# Replacing residues in a minibinder against a DUF2147 protein

The target was a DUF2147 domain-containing protein from unclassified Sulfurimonas.

Target sequence: MRKIFSFFMFLLAYNPISHAGSGEFNDIWLLTRDHILDGKLDPTKKNDEVELSMRLNSHHNKFSGEYAEIKNDSVFIGETYTARGTTLIQFFQYGKTFYVIHNGQKVDNNRYVGTWFAVGNLSGDFELRKK

Starting binder: SEELKRKFKEVRRKLYEAQLELFALRQKGASASAIAAIKAEIISLQKEQFKLFKQLESEDLFEPSIDYFLND

Folding the sequences together gives this model.
């Protein structure tokens, strides 16, 4: 018991960095979203720009997140999928009265880009960029 | 229900396939109209998946965990 407990405490102290920094999504990401209407930027809408605190869960390629430093009920859940030399992403924002679906692809080591769709037939382009 | 979860996963598969096609079209320098067509398909599939998401939520079948992504 005490030997196992001491070993566990040692492992926790030894590995906290590996859990915090081991995954692509264990980091702060900047999400920006444009509004597109009829194939053009909607001039009546402001772009969203928000920081997300993302983290891997116990399954590789799956992640969750939330607004960083802002109290908000939104939860982000998603996954990546690698095939044919590219990495795809899908993630949902699940909130009190709105839901957003994002589908995109990795364009470099620090960025995903794609399209989003939300309630009220709102849609547009997004960028998810590691800070 | 399990049928709604299965339909949700099938639309997700179709979305991944459409995204892979978009990537391939961009790599070979396909026309702007071909790119626009596949992007419209992606938005249509997103709308379908959003509808299934709402159905799962309304039946208390969706949990605010990532269970739908974990149980694949």
């Amino acid at each position: 018991m005490r030997k196992i407990f001491s070993f566990f405490m040692f492992l926790l102290a030894y590995n906290p960095i590996s859990h915090a920094g081991s995954g692509e999504f264990n980091d702060i990401w900047l999400l920006t979203r444009d509004h597109i209407l009829d194939g053009k930027l909607d001039p009546t809408k402001k772009n969203d720009e928000v920081e997300l605190s993302m983290r891997l869960n116990s399954h590789h390629n799956k992640f969750s997140g939330e607004y960083a430093e802002i109290k908000n009920d939104s939860v982000f859940i998603g996954e990546t999928y690698t095939a044919r030399g590219t990495t795809l992403i899908q993630f949902f924002q699940y909130g009190k009265t709105f839901y957003v679906i994002h589908n995109g692809q990795k364009v470099d080591n620090n960025r995903y880009v794609g399209t989003w769709f939300a309630v009220g037939n709102l849609s547009g382009d997004f960028e998810l960029r590691k800070k | 229900s399990e049928e709604l979860k299965r339909k949700f996963k099938e639309v997700r598969r179709k979305l991944y396939e459409a995204q892979l096609e978009l990537f391939a079209l961009r790599q070979k320098g396909a026309s702007a109209s071909a790119i626009a067509a596949i992007k419209a398909e992606i938005i249509s599939l997103q709308k379908e998946q959003f509808k299934l998401f709402k159905q799962l939520e309304s039946e208390d079948l969706f949990e605010p965990s990532i269970d739908y992504f974990l149980n694949d």

All structures and binding outcomes here were predicted by computation, and none came from an experiment.

## Mutant 1

Q19Y + E57I in the binder was predicted to stabilize the complex greatly, and both replacements were kept. On helix 1, Y19 retained glutamine's packing against target L88 and N103, added G104, and traded the old hydrogen bonds for one to the N103 backbone. On helix 2, I57 gave up a hydrogen bond to target Y99 but lay against both Y94 and Y99. Either replacement may have helped by burying more nonpolar surface.

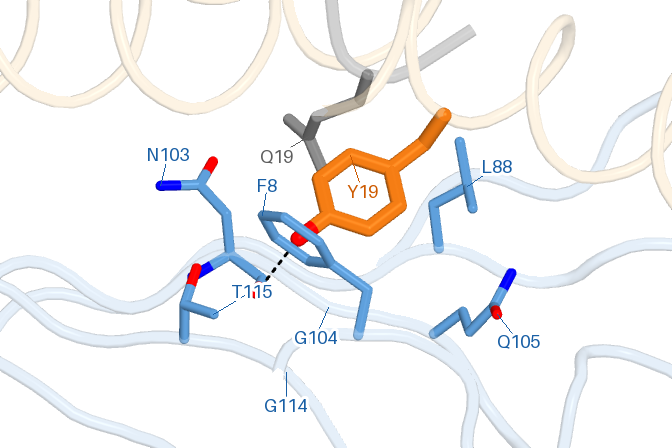
Q19Y, with the old side chain gray, the new one orange, and target residues including L88, N103 and G104 blue. Each close-up shows one of several predicted models, with close polar atoms joined by dashes; only those that persist from model to model count as bonds in the text.

## Mutant 2

Against the best design so far, L15T + D67N was computed to be highly unfavorable. L15 on helix 1 had rested on target N103, whereas the shorter threonine only grazed Q90 and N103, perhaps leaving a gap. Position 67 on helix 3 made no lasting contact in either form.

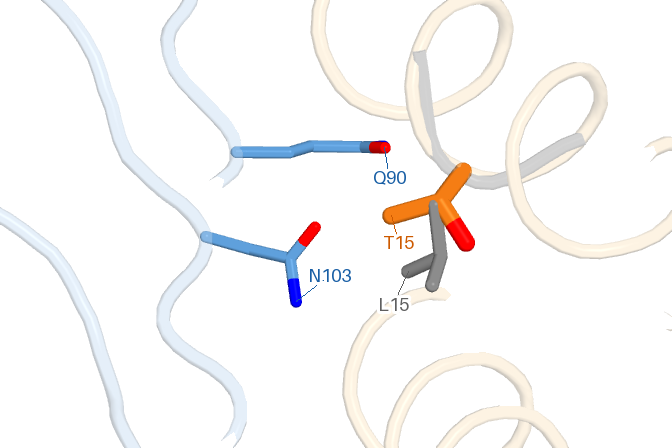
L15T near target Q90 and N103, with the old binder superimposed on the new pose.

## Mutant 3

R26F + F53R + D67Y was predicted to be severely damaging, and the binder could not be placed reliably. Of the three original residues, only F53 on helix 2 had steadily touched the target, at F92, Y94, Y99 and I101. A charge would plausibly suit that hydrophobic patch poorly, though the other replacements may have contributed.

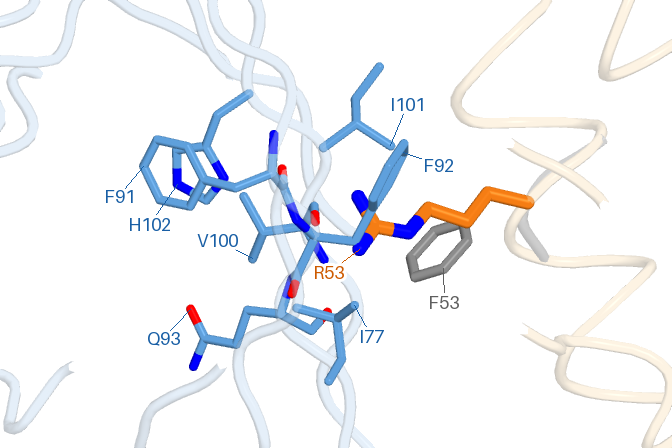
F53R overlaid on the earlier pose, near target I77, F92 and I101.

## Mutant 4

A large destabilization was predicted for F53N + P64R, with no trustworthy binding arrangement. Asparagine removed the aromatic ring at binder position 53, while arginine displaced a loop proline that had touched target I77. Lost packing or a looser loop could have been responsible.

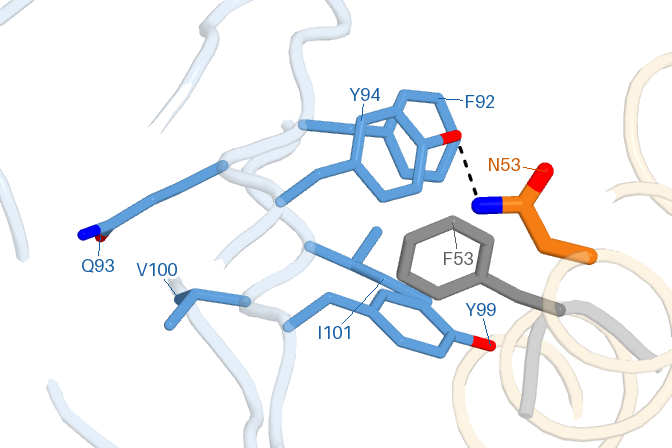
F53N among target F92, Y94, Y99 and I101.

## Mutant 5

L20I + I42A + I57E was computed to be very unfavorable and left the binder's placement uncertain. L20 on helix 1 had contacted target A83, R84 and L88, and I57 had covered target Y94 and Y99. Binder I42 had no persistent target contact but may have supported the fold. Their effects could not be separated.

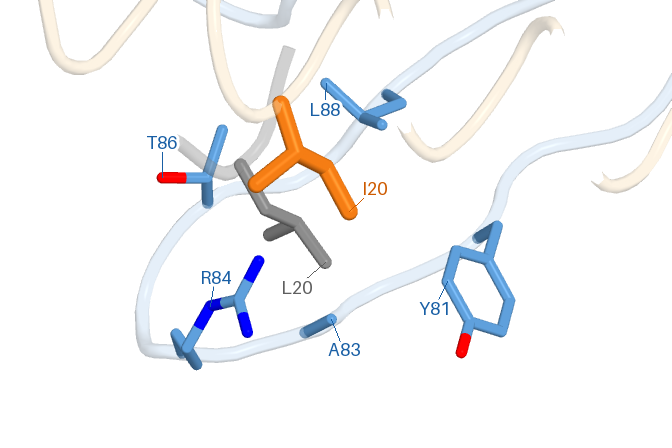
L20I beside target A83, R84 and L88.

## Mutant 6

F23Y + F50L + P64R was predicted to be advantageous and became the best design so far. The binder shifted, and L50 on helix 2 kept phenylalanine's contacts with target Y99, I101, F117, A118 and V119 while adding F92 and V100. Y23 on helix 1 moved from target T86 to Q105, and binder position 64 let go of target I77. Leucine may have fitted the hydrophobic patch better, but its contribution was not isolated.

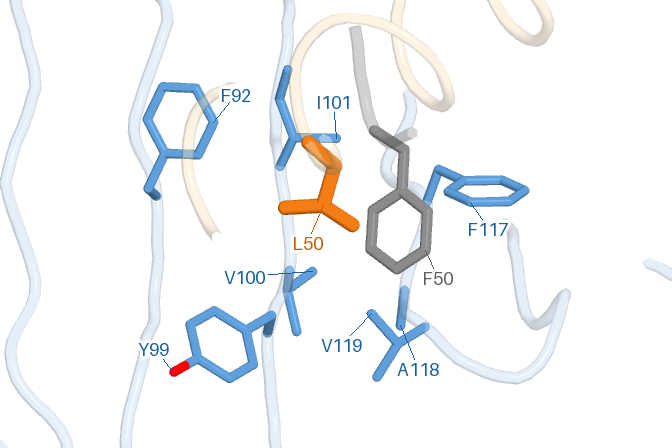
F50L among target F92, Y99, V100, I101 and F117.

## Mutant 7

Y16W + K54R + Q55E was predicted to be tolerated, with no clear gain, and was not kept. On helix 1, W16 lost tyrosine's hydrogen bond to target E79 but added packing against I89, possibly an even trade. On helix 2, R54 reached target V119 as binder L50 lost it, and E55 stayed out of the interface.

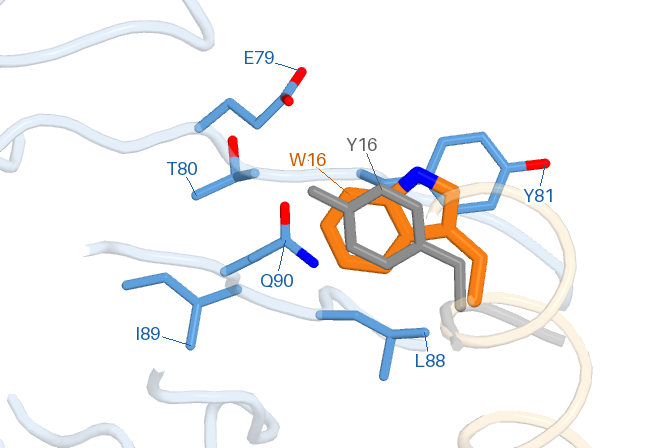
Y16W near target E79, Y81, L88 and I89.

## Mutant 8

The computed effect of S65N + L70F was neutral, so the pair was dropped. On helix 3, N65 lost serine's hydrogen bond to target Y94. Where L70 had merely brushed target K62, F70 lay against K62, I77, G78, E79 and F92. The added packing may have offset the lost bond.

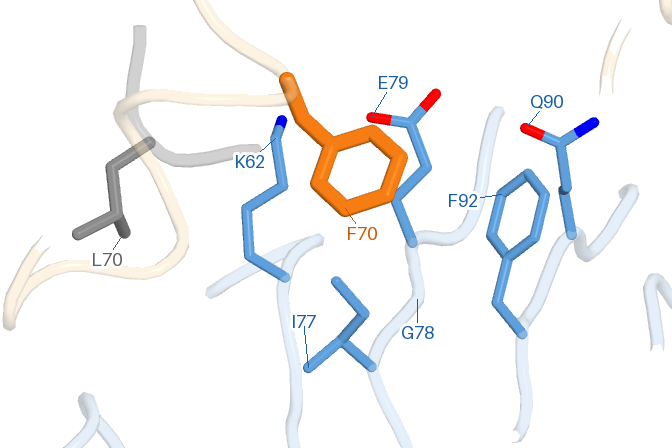
L70F near target K62, I77 and F92, with the old binder superimposed on the new pose.

## Mutant 9

R12K + Y16W + K54R left predicted binding essentially unchanged and was not adopted. K12 on helix 1 preserved arginine's salt bridge to target E79 and no longer sat near the like charge of target K62. Binder W16 and R54 behaved as in mutant 7. Either positive side chain seemed adequate opposite E79.

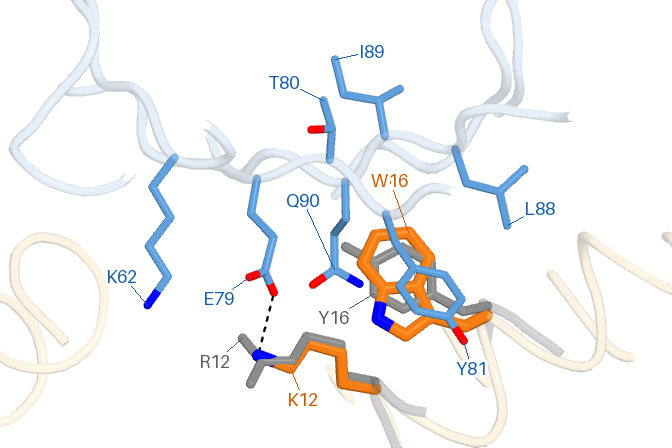
Y16W and R12K with target K62, E79, Y81 and Q90.

## Mutant 10

Y16W + F53N was predicted to destabilize the complex severely. Binder F53 had packed against target I77, F92, Y94 and Y99, whereas N53 offered only a hydrogen bond to Y94. Since W16 made the same contacts as in two tolerated mutants, losing the ring at position 53 was the likelier cause.

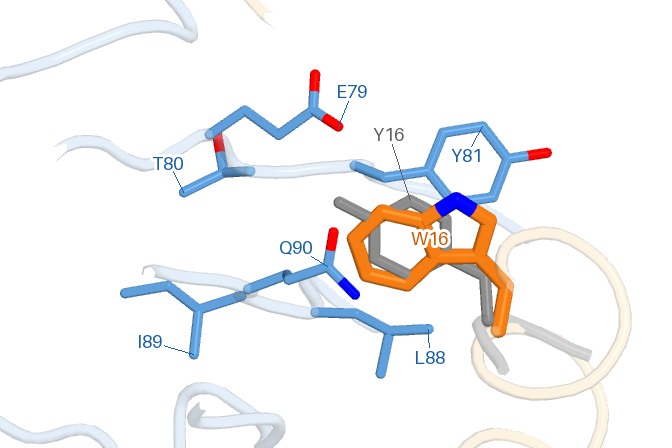
Y16W beside target E79, Y81, I89 and Q90.

## Mutant 11

For Y16W + F53N + Y68G, the prediction was strongly unfavorable. The binder shifted, W16 made its usual contacts, and N53 touched target F92 and Y94 without recovering I77 or Y99. Binder position 68 had no stable target contact before or after, although glycine may have loosened helix 3.

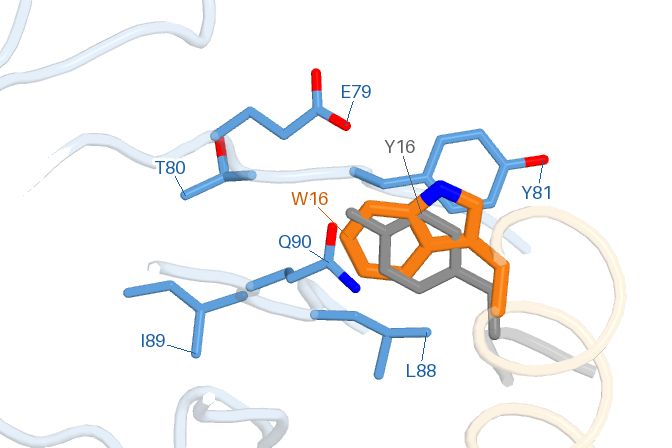
Y16W alongside target Y81, L88, I89 and Q90.

## Mutant 12

Q46I + K54S + L70E was predicted to be damaging. Q46 on helix 2 had hydrogen-bonded to target N103 and the T115 backbone, which isoleucine's side chain could not do, and only its F117 contact survived. S54 still touched target Y99, and E70 leaned on target K62. The binder also shifted, costing L15 its packing and Y19 its hydrogen bond at target N103, so disruption there may have mattered.

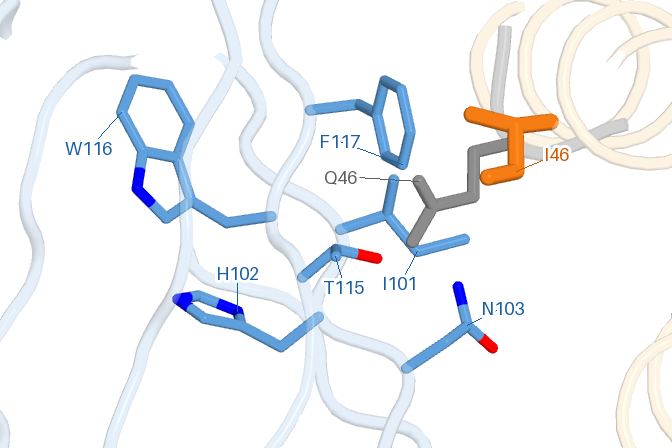
Q46I near target I101, N103, T115 and F117.

## Mutant 13

Q49W + D67I + L70F was computed to be markedly unfavorable. On helix 2, W49 still met target F92 and I101 but lost glutamine's hydrogen bond to Q90. Binder F8 and L50 both lost target F92, suggesting crowding by the large indole. I67 made no steady contact, while F70, previously part of a tolerated mutant, touched target K62 and I77.

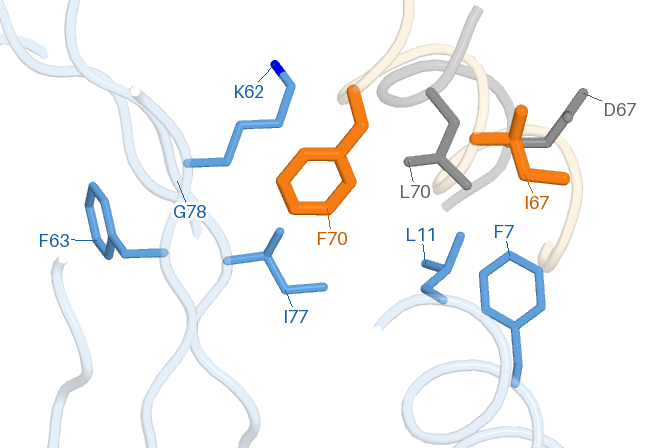
L70F and D67I with target K62, F63 and I77, the old binder superimposed on the new pose.

## Mutant 14

K54R + D67N was predicted to be tolerated without benefit and was set aside. R54 kept target Y99 and again took over target V119 from binder L50, apparently redistributing packing more than adding it. N67, like the aspartate before it, found no regular partner on the target.

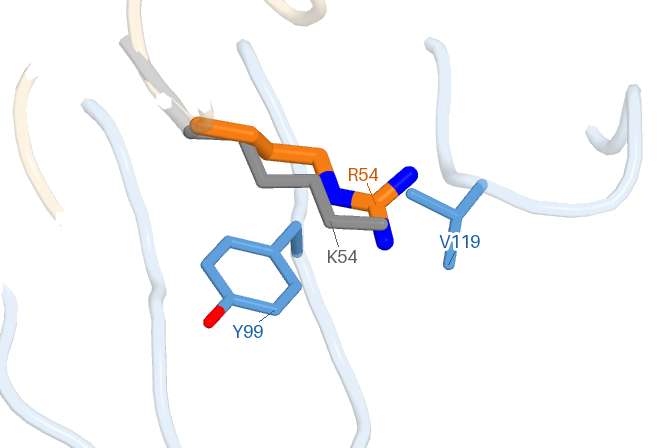
K54R beside target Y99 and V119.

## Mutant 15

No appreciable change was computed for F8Y + Y16W, and neither was retained. On helix 1, Y8 exchanged packing against target F92 for a hydrogen bond to Q90, while binder Q49 lost its own bond to that residue. W16 again swapped a bond to target E79 for contact with I89. Gains and losses may have cancelled.

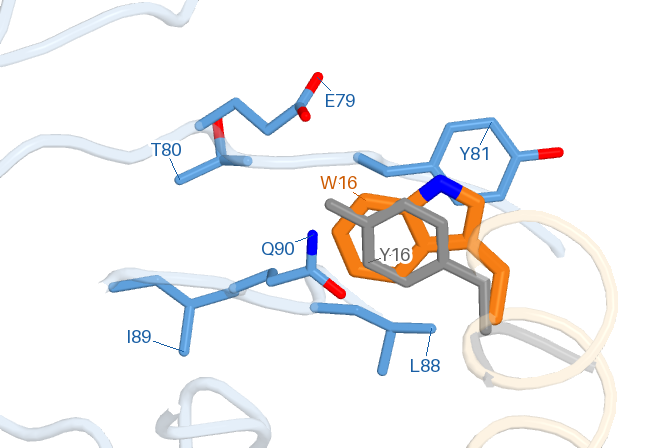
Y16W with target E79, T80, Y81 and I89.

## Mutant 16

L15T + D67N, now made on mutant 6, was predicted to destabilize the complex. Threonine again only skimmed target Q90 and N103, and binder I43 lost target F117. Because D67N had been tolerated in mutant 14, the loss of leucine's packing against N103 was the more plausible explanation.

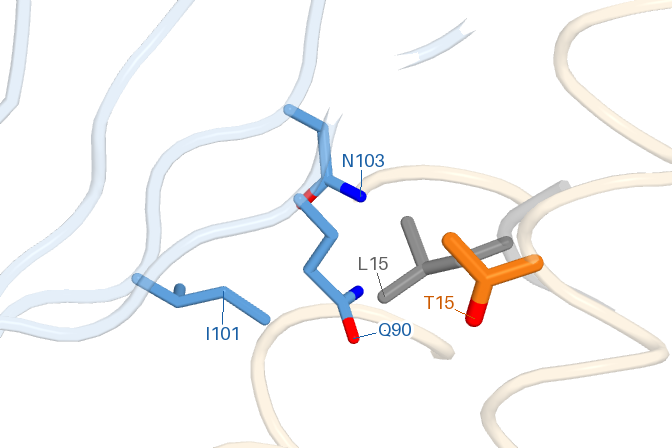
L15T near target Q90, I101 and N103.

## The final design and what the target favored

The best design overall was mutant 6, carrying Q19Y + F23Y + F50L + E57I + P64R. Its predicted binding was far more favorable than that of the starting binder.

Final sequence: SEELKRKFKEVRRKLYEAYLELYALRQKGASASAIAAIKAEIISLQKEQLKLFKQLISEDLFERSIDYFLND

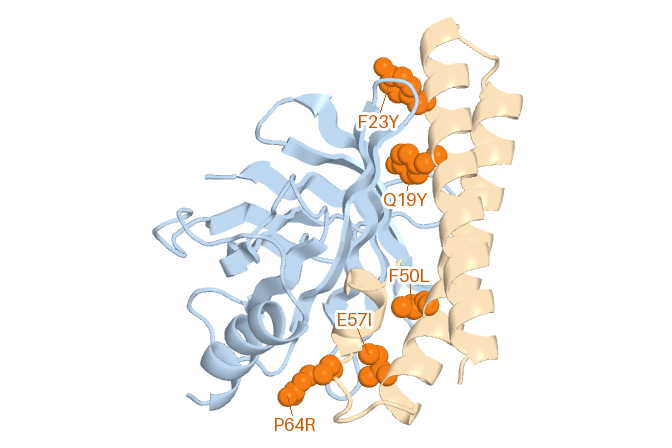
The final complex, with the target pale blue, the binder pale orange, and side chains changed from the start as orange spheres.

The predictions favored hydrophobic side chains on helix 2 against the target's strands: L50 spanning target F92, I101 and F117, F53 over target F92, Y94 and Y99, and I57 beside target Y94. On helix 1, they favored L15 and Y19 around target N103, with L20 against target L88. Y19, L50 and I57 arrived with other replacements, so their individual value remained uncertain.

The favored designs also kept a positive residue at 12 opposite target E79, tyrosine or tryptophan at 16, and glutamines at 46 and 49 facing target N103 and Q90. Binder positions 8, 54, 55, 65, 67 and 70 accepted some variation. The predictions disfavored combinations that put a polar or charged residue at 53, threonine at 15, isoleucine at 46 or bulky tryptophan at 49, as well as L20I + I42A + I57E.